# Designing a minibinder against phosphoglycerate mutase

An arginine rooted in a strand stands out at this site, a positive charge beside a broad spread of hydrophobic side chains. The target is a phosphoglycerate mutase from Bacillaceae, and the binder is a helical miniprotein of 73 residues. Every structure and outcome here comes from computation, and none has been confirmed by experiment.

Target sequence: MKIGLVRHFKVIRGYPEKKIISQKELFQWIEEYETSDIEDGTVDLGGIEWTKCYSSDVHRAVKTAQQIFSGEIVKMKELREIPMYPLFNRNMKLPFLMWAILVRTAWLINHKSQLETKYDVEKRINSVLDLIMQSQNENILIVGHGAFLMMMSKELLKRGFIGKKITRPENGKLYIFEKI

Starting binder: GLFEIVFAFLFIVAILVFLGDKKEAKEVAKELFKKQPPEEVLETYNFLLPGFEGSDEFKEISKILNEVIKESN

Predicted starting complex, target first:
């Protein structure tokens, strides 16, 4: 059984023109990113016959899956990226990247502002993998998102799959995990 | 834990890059690499920032981290 992980193609939405932005402006940008179109592309599928495709239900993942797989695509909200939530009720202004670092670190330390915990993400990773493992002798594509796929790659290794954990998730790159 | 140490140093590096103090940003990164393996630091950095990789700030911090890694080999 082979499982192929693919991060969606690059999103067209650029970056804020302001160097320093409020939390509200950050979350407006996140919404625009979430709803943006993607760059068209191709994925080197490794000469493997892929027979099923699961995708995050988010537009950027669905559209990527449709460009690389010709069969039926099963959309799953369990494959969504780790969400970002507002940290504060105050209007602070910070550089754009510092917001990202701050929000994701709040998630890493289980800060109460982040409503989906590491445990919750691990649960939905395992839910997806438990479902997929019912399709014995099939080669399965999973189209998803950067941080989530990094965590899923670690779980595949724990389940005895042979592959390399994802340490820098590239858009439109195939990461192969195999269990004999 | 380990992620808190990496966060604290990366946040300081990000502030120093924003202020234009690349020399001090490199010194802070060197202190971080004394505490944590470079591969784990880069993995944590990449985990924090999917979707942000095209920003100028991400690229500048990445360049600093990679330069410090090269200088320590």
């Amino acid at each position: 059984m082979k499982i192929g992980l693919v991060r969606h193609f690059k999103v067209i939405r650029g970056y804020p023109e302001k160097k320093i932005i409020s939390q509200k402006e950050l979350f407006q940008w996140i919404e625009e990113y979430e709803t943006s179109d993607i760059e068209d592309g191709t994925v080197d599928l490794g000469g493997i016959e892929w027979t099923k495709c699961y995708s995050s239900d988010v537009h950027r993942a669905v559209k990527t899956a449709q460009q690389i797989f010709s069969g039926e695509i099963v959309k799953m909200k369990e494959l969504r990226e780790i969400p970002m939530y507002p940290l504060f009720n105050r209007n602070m202004k910070l550089p754009f990247l510092m917001w990202a670092i701050l929000v994701r670190t709040a998630w890493l330390i289980n800060h109460k502002s982040q409503l989906e915990t590491k445990y919750d993400v691990e649960k939905r990773i395992n839910s997806v993998l438990d479902l997929i493992m019912q399709s014995q002798n099939e080669n399965i594509l999973i189209v998803g998102h950067g941080a989530f796929l990094m965590m899923m790659s670690k779980e595949l290794l724990k389940r005895g799959f042979i592959g390399k954990k994802i340490t820098r998730p590239e858009n439109g790159k195939l990461y192969i995990f195999e269990k004999i | 834990g380990l992620f808190e140490i990496v966060f604290a140093f990366l946040f300081i590096v990000a502030i120093l890059v924003f202020l234009g103090d690349k020399k001090e940003a490199k010194e802070v990164a060197k202190e971080l690499f004394k505490k944590q393996p470079p591969e784990e630091v880069l993995e944590t950095y990449n985990f924090l920032l999917p979707g942000f990789e095209g920003s100028d700030e991400f690229k500048e911090i990445s360049k600093i981290l990679n330069e410090v890694i090269k200088e320590s080999n």

Each trial makes one or two swaps in the binder and is compared with the parent sequence, the best design up to that point.

## Trial 1: positions 43 and 45

The binder's third helix takes proline in place of Glu43 and histidine in place of Tyr45. Glu43 forms salt bridges with target Lys154 and Lys165, while Tyr45 only grazes target Leu97.

The pair is flagged for a large predicted loss of affinity. No reliable bound structure emerges, so the new contacts are unknown. Proline removes the charge and may distort the helix, though its effect cannot be separated from the histidine's.

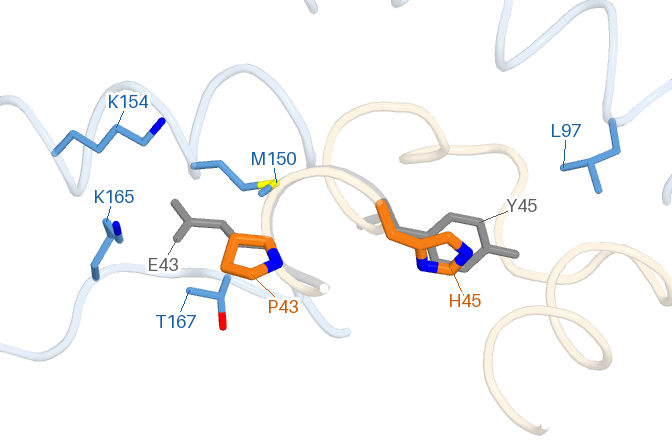
Proline at 43 and histidine at 45 with target Leu97, Lys154 and Lys165; old side chains are gray, new ones orange and target residues blue. These views use one predicted model apiece and draw its polar contacts as dashes; the description keeps to bonds found in a majority of the models.

## Trial 2: position 50

The loop after the third helix takes isoleucine in place of Pro50, which rests on target Gly146 and Ala147.

With this swap, the binder is expected to outbind the parent sequence. Ile50 keeps both contacts and adds target Arg7, Met150 and Pro169, so the branched side chain probably fills space that proline leaves open. This design becomes the parent sequence.

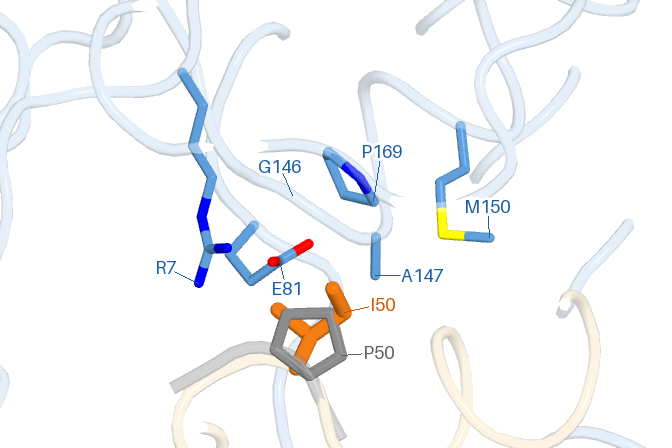
Isoleucine at 50 with target Arg7, Gly146, Ala147, Met150 and Pro169.

## Trial 3: positions 18 and 53

This trial puts tyrosine in place of Phe18 and methionine in place of Glu53. Phe18, in the first helix, lies against target Lys19, Ile20 and Pro95. Glu53, in the loop, pairs with target Arg7.

Predicted binding is weaker than for the parent sequence. Tyr18 shifts to target Pro95 and Leu97, and Met53 lies on target Arg168. The lost salt bridge and the lost contact with Ile20 are both plausible causes.

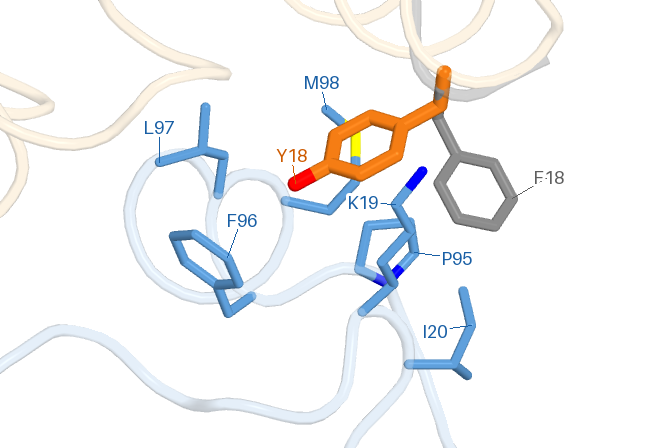
Tyrosine at 18 with target Lys19, Ile20, Pro95 and Leu97.

## Trial 4: positions 18 and 58

The swaps are glutamate in place of Phe18 and leucine in place of Phe58. Phe18 covers target Lys19, Ile20 and Pro95, whereas Phe58, in the fourth helix, just brushes target Leu97.

Computed affinity falls sharply. Glu18 retains only target Pro95, and Leu58 finds no lasting partner. A carboxylate is probably a poor cover for this largely nonpolar patch, although Leu58 could also matter by altering the binder's own packing.

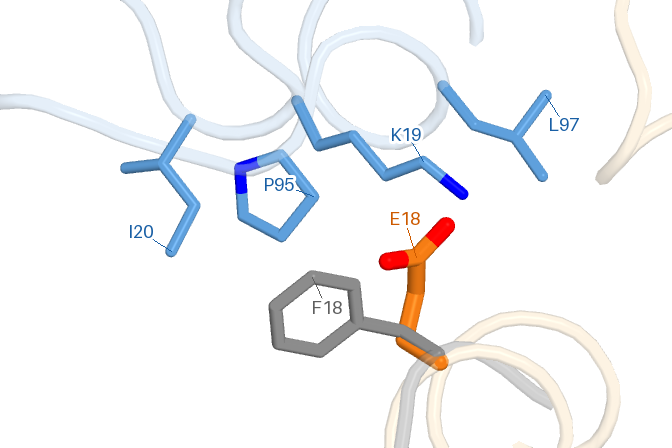
Glutamate at 18 with target Lys19, Ile20 and Pro95.

## Trial 5: positions 47 and 52

The binder takes asparagine in place of Phe47 and tyrosine in place of Phe52. From the third helix, Phe47 reaches target Ile82, Trp107, Leu108, Ala147 and Met150. From the loop, Phe52 sits among target Leu26, Trp29, Met84, Phe96, Leu97 and Ala100.

The variant is predicted to be strongly affinity-lowering. Asn47 touches only target Met150, and Tyr52 loses Leu26 and Met84. Both swaps bring polar groups to hydrophobic pockets, and the small asparagine likely leaves much of its pocket empty.

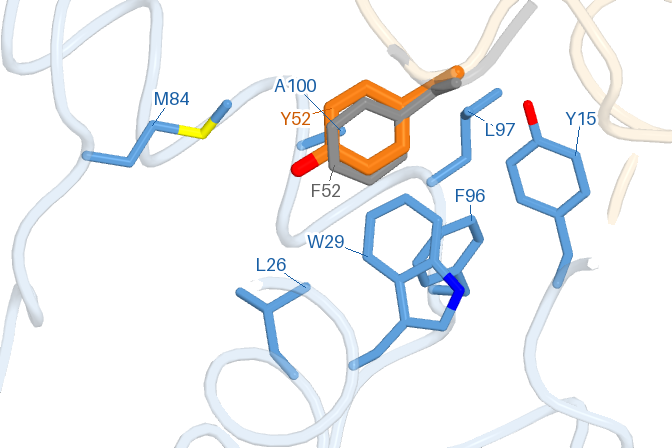
Tyrosine at 52 with target Leu26, Trp29, Met84 and Phe96.

## Trial 6: positions 7 and 49

Here the binder has arginine in place of Phe7 and methionine in place of Leu49. Phe7, in the first helix, lies across target Ile101, Leu102 and Thr105. Leu49, in the third, touches target Leu97.

In the model, the pair appears to compromise binding. The new arginine keeps only target Thr105, and Met49 moves to target Ile101. A charge may sit poorly on this greasy helix face, though the methionine could share the blame.

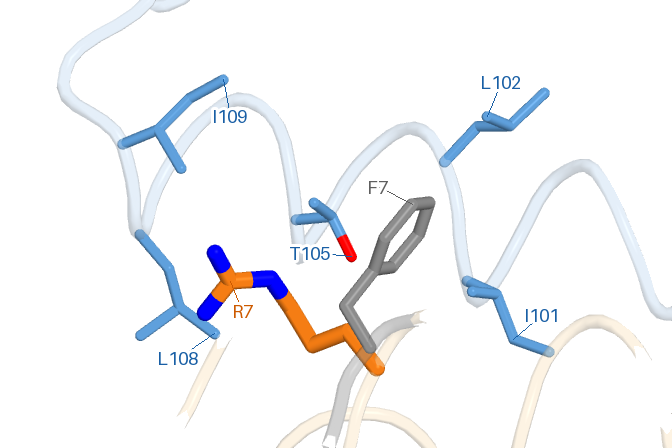
Arginine at binder position 7 with target Ile101, Leu102 and Thr105.

## Trial 7: positions 47 and 51

This trial has aspartate in place of Phe47 and leucine in place of Gly51. Phe47 occupies the pocket by target Ile82 and Trp107, and the backbone of Gly51 hydrogen-bonds to target Tyr15.

The flag here is a steep drop in predicted affinity. Asp47 touches target Met150 and forms a salt bridge with Lys154. Leu51 keeps the backbone bond and adds target Trp29, Tyr33 and Met84. These gains apparently cannot pay for the vacated pocket.

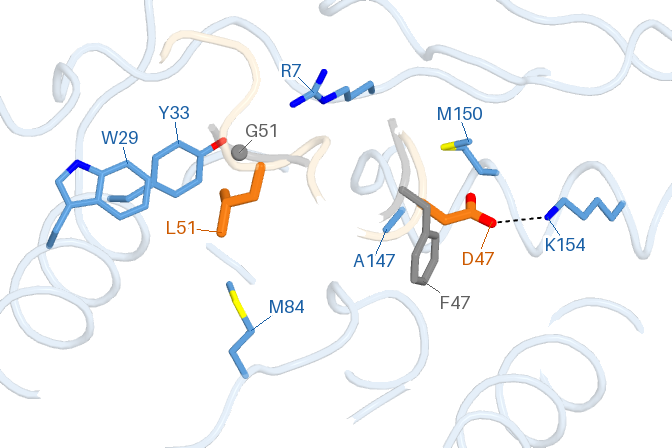
Aspartate at 47 and leucine at 51 with target Trp29, Tyr33, Met84, Met150 and Lys154.

## Trial 8: positions 47 and 54

The swaps are isoleucine in place of Phe47, the pocket residue near target Trp107, and leucine in place of Gly54, a loop residue whose backbone bonds to target Tyr15.

With both included, the binder is expected to fall far short of the parent sequence. Ile47 reaches only target Met150. Leu54 leans on target Lys10 and Tyr15 but loses the hydrogen bond. Hydrophobicity alone may not suffice at 47, where branching next to the backbone could spoil the fit.

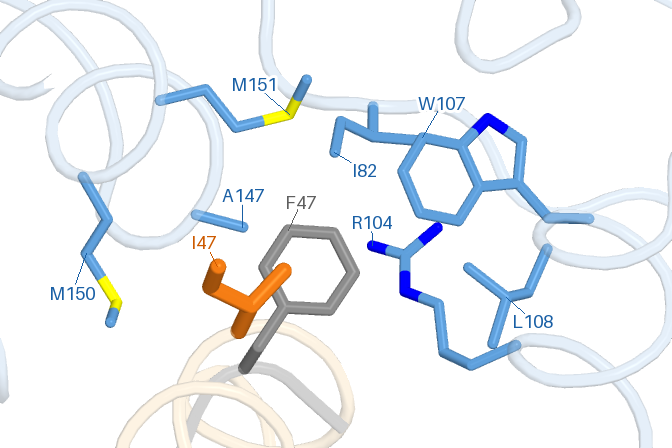
Isoleucine at 47 with target Ile82, Trp107, Ala147 and Met150.

## Trial 9: positions 47 and 51

The binder takes leucine in place of Phe47 and methionine in place of Gly51. Again, these are the pocket residue near target Trp107 and a backbone partner of target Tyr15.

Modelled binding strength seems level with the parent sequence, which is retained. Leu47 contacts target Ala147, Met150 and Met151, more of the pocket than isoleucine manages. Met51 keeps the backbone bond and adds target Trp29, Tyr33 and Met84, possibly offsetting the loss of the ring.

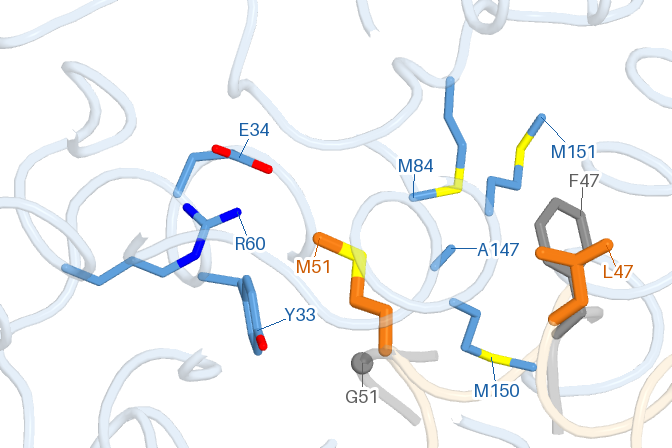
Leucine at 47 and methionine at 51 with target Tyr33, Met84, Ala147, Met150 and Met151.

## Trial 10: positions 15 and 53

This trial puts valine in place of Ile15, which touches target Met98 from the first helix, and arginine in place of Glu53, the salt-bridge partner of target Arg7.

Predicted affinity is down by a wide margin. Val15 still touches Met98. Arg53 hydrogen-bonds to the backbone of target Pro169 but lies close to target Arg7 and Arg168. Trading attraction for repulsion is the likeliest explanation.

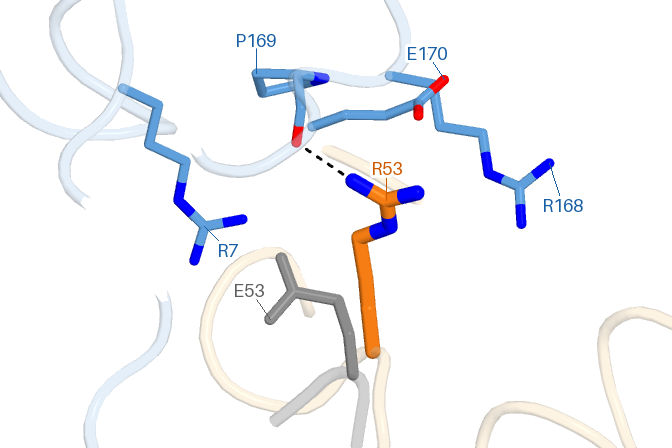
Arginine at 53 with target Arg7, Arg168 and Pro169.

## Trial 11: positions 49 and 50

The binder has tyrosine in place of both Leu49 and Ile50. Leu49 touches target Leu97, and Ile50 fits among target Arg7, Gly146, Ala147, Met150 and Pro169.

The prediction marks this variant as strongly affinity-lowering. Tyr49 spreads over target Leu97, Ala100 and Ile101. Tyr50 hydrogen-bonds to target Arg7, Glu81 and the Gly146 backbone, while leaving Met150 and Pro169. The contacts do not readily explain so large a loss, though two adjacent rings may crowd the interface.

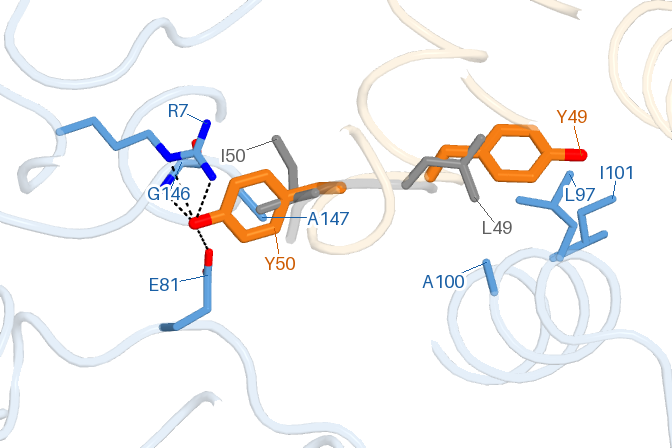
Tyrosines at 49 and 50 with target Arg7, Glu81, Leu97, Ile101 and Gly146.

## Trial 12: positions 7 and 52

The swaps are lysine in place of Phe7, which covers target Ile101, Leu102 and Thr105, and tyrosine in place of Phe52, which fills the pocket by target Trp29.

The model suggests that the pair weakens binding. Lys7 touches target Thr105 and Leu108, and Tyr52 again loses target Leu26 and Met84. Either the charge or the hydroxyl may be unwelcome in such nonpolar surroundings.

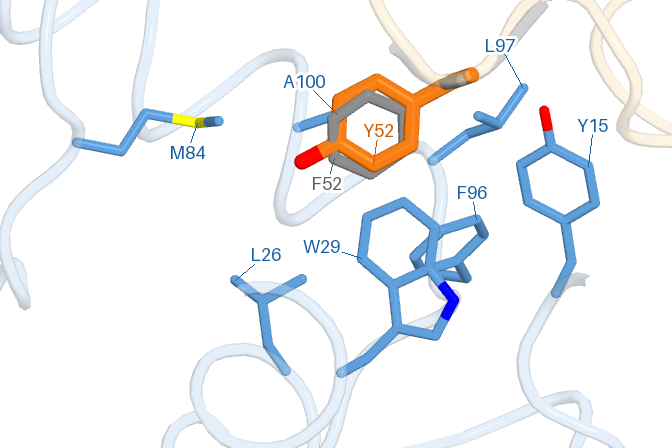
Tyrosine at 52 with target Leu26, Trp29, Met84 and Phe96.

## Trial 13: positions 50 and 54

The loop takes serine in place of Ile50 and aspartate in place of Gly54. Ile50 spans from target Arg7 to Ala147 and Met150, and Gly54 bonds through its backbone to target Tyr15.

The pair is flagged as probably leaving predicted affinity unchanged, and the parent sequence stays. Ser50 keeps only target Ala147, hydrogen-bonding to its backbone. Asp54 preserves the Tyr15 bond and adds a salt bridge to target Lys10. The new polar contacts may balance the lost packing.

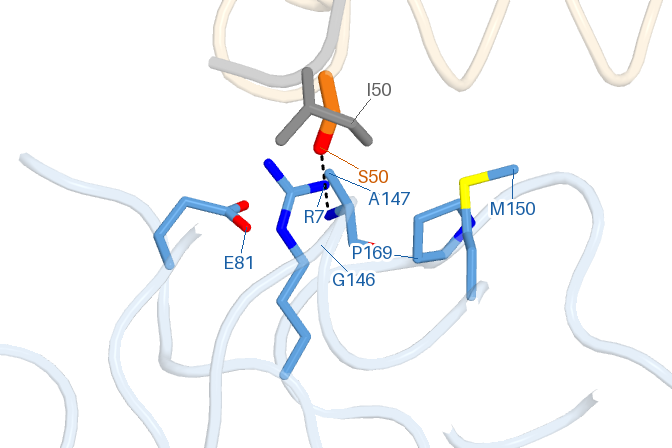
Serine at 50 with target Arg7, Gly146, Ala147 and Met150.

## Trial 14: positions 7 and 48

This trial has methionine in place of Phe7 and threonine in place of Leu48. Phe7 lies on target Ile101, Leu102 and Thr105, and Leu48, in the third helix, on target Arg104.

With these swaps, the binder is expected to outbind the parent sequence. Met7 runs along target Ile101, Thr105 and Leu108, and Thr48 touches both Ile101 and Arg104. A flexible nonpolar chain and a smaller partner may fit this target helix more closely, but neither swap is tested alone. Both carry forward into the new parent sequence.

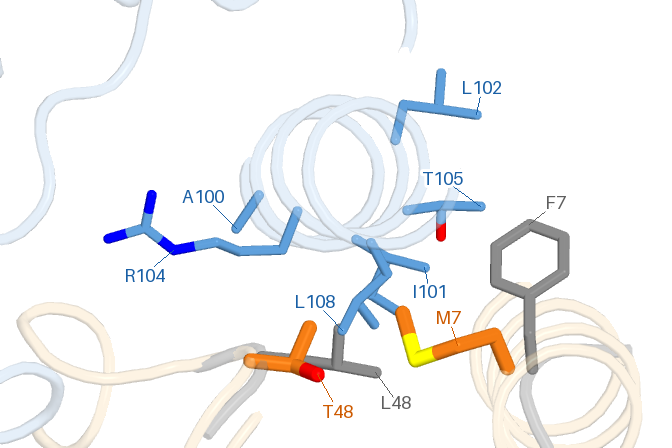
Methionine at 7 and threonine at 48 with target Ile101, Arg104, Thr105 and Leu108.

## Trial 15: position 52

The single swap is methionine in place of Phe52, whose ring sits among target Leu26, Trp29, Met84, Phe96, Leu97 and Ala100.

Predicted binding seems on a par with the parent sequence, so Phe52 stays. Met52 loses target Leu26 and Met84, just as tyrosine does, and binder Gly51 loses its bond to target Tyr15. Those contacts look dispensable here, and any cost of tyrosine may come instead from its hydroxyl or bulk.

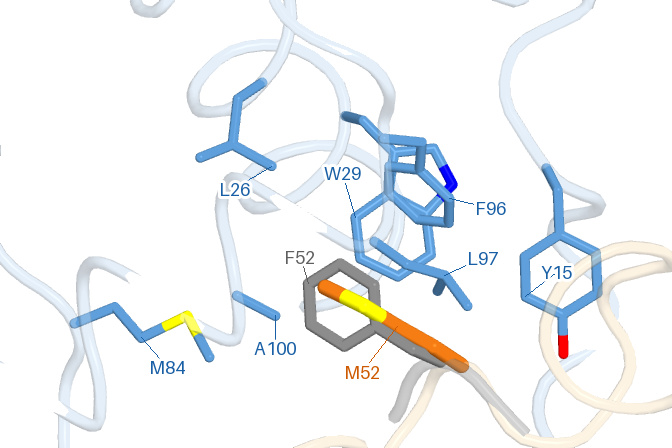
Methionine at 52 with target Leu26, Trp29, Met84 and Phe96.

## Trial 16: position 50

The loop takes arginine in place of Ile50, which in this parent sequence touches target Arg7, Gly146, Ala147 and Pro169.

Computed affinity goes down. Arg50 forms a salt bridge with target Glu81, but it leaves Arg7 and Pro169 and comes close to target Arg104. Repulsion and the cost of burying a charge probably outweigh the new pairing.

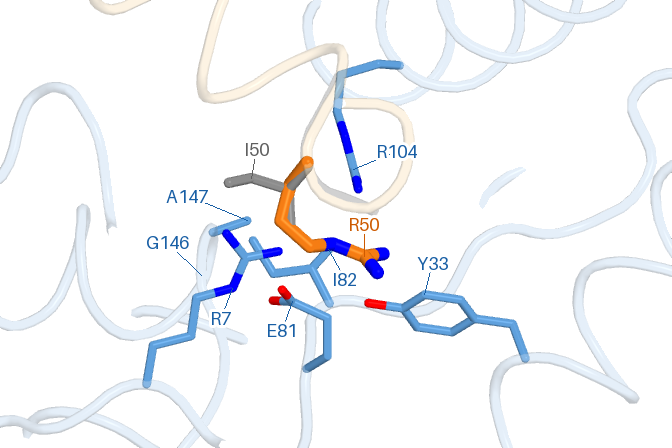
Arginine at 50 with target Arg7, Glu81, Arg104 and Ala147.

## Trial 17: positions 7 and 55

The binder has asparagine in place of Met7 and tyrosine in place of Ser55. Met7 touches target Ile101, Thr105 and Leu108, and Ser55, in the loop, rests on target Tyr15 and Phe96.

The variant is predicted to be affinity-preserving and is not carried forward. Asn7 keeps only target Thr105 but hydrogen-bonds to it, while Tyr55 has the same partners as serine. The new bond or the larger ring may make up for the packing lost at 7.

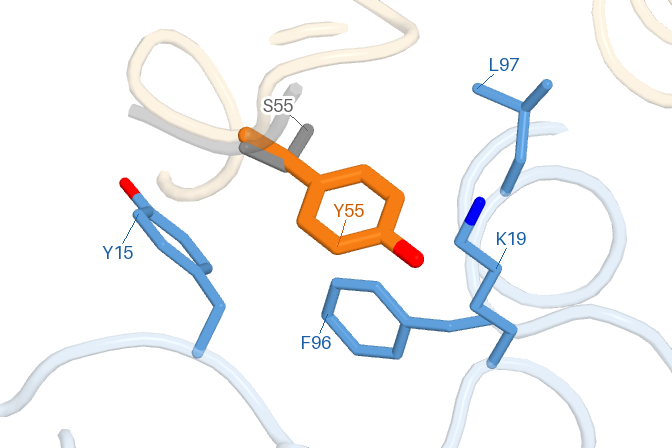
Tyrosine at 55 with target Tyr15, Lys19 and Phe96.

## The best design

The best design comes from trial 14, with methionine in place of Phe7, threonine in place of Leu48 and isoleucine in place of Pro50. Its interface is modelled with confidence, and it is predicted to bind far better than the starting binder.

Final sequence: GLFEIVMAFLFIVAILVFLGDKKEAKEVAKELFKKQPPEEVLETYNFTLIGFEGSDEFKEISKILNEVIKESN

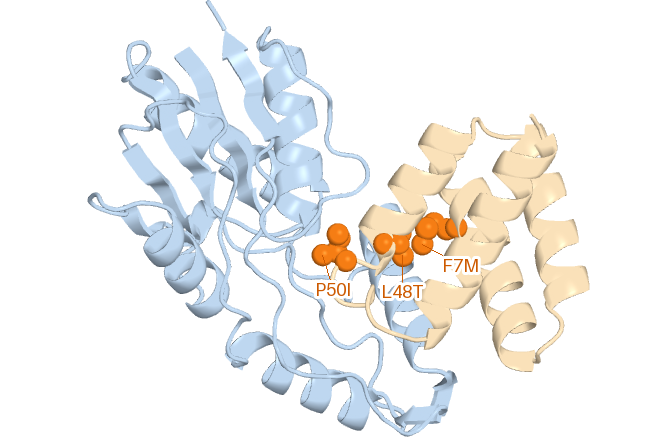
The final complex, with the target pale blue, the binder pale orange and the side chains that differ from the start as orange spheres.

## What the predictions favor

The predictions favor hydrophobic side chains in two target pockets. Binder position 47 suits phenylalanine against target Ile82, Trp107 and Met150. Leucine holds level alongside Met51, whereas designs with asparagine, aspartate or isoleucine there fare far worse. Position 52, by target Trp29 and Phe96, accepts phenylalanine or methionine, and tyrosine appears only in poorer designs.

At binder position 50, isoleucine is the one improvement shown in isolation. Serine is tolerated together with Asp54, but arginine is best avoided, and probably tyrosine too. Along the target helix from Ile101 to Leu108, the favored pairing is binder Met7 with Thr48. Designs with a positive charge at binder position 7 do worse, and Phe18 seems worth keeping over target Ile20 and Pro95.

The basic parts of the site appear to want acids, with binder Glu43 facing target Lys154 and Lys165, and binder Glu53 facing target Arg7. The evidence for both comes from paired swaps. Elsewhere, a new salt bridge or hydrogen bond is no assurance of better predicted binding, especially when it empties a pocket or brings like charges together.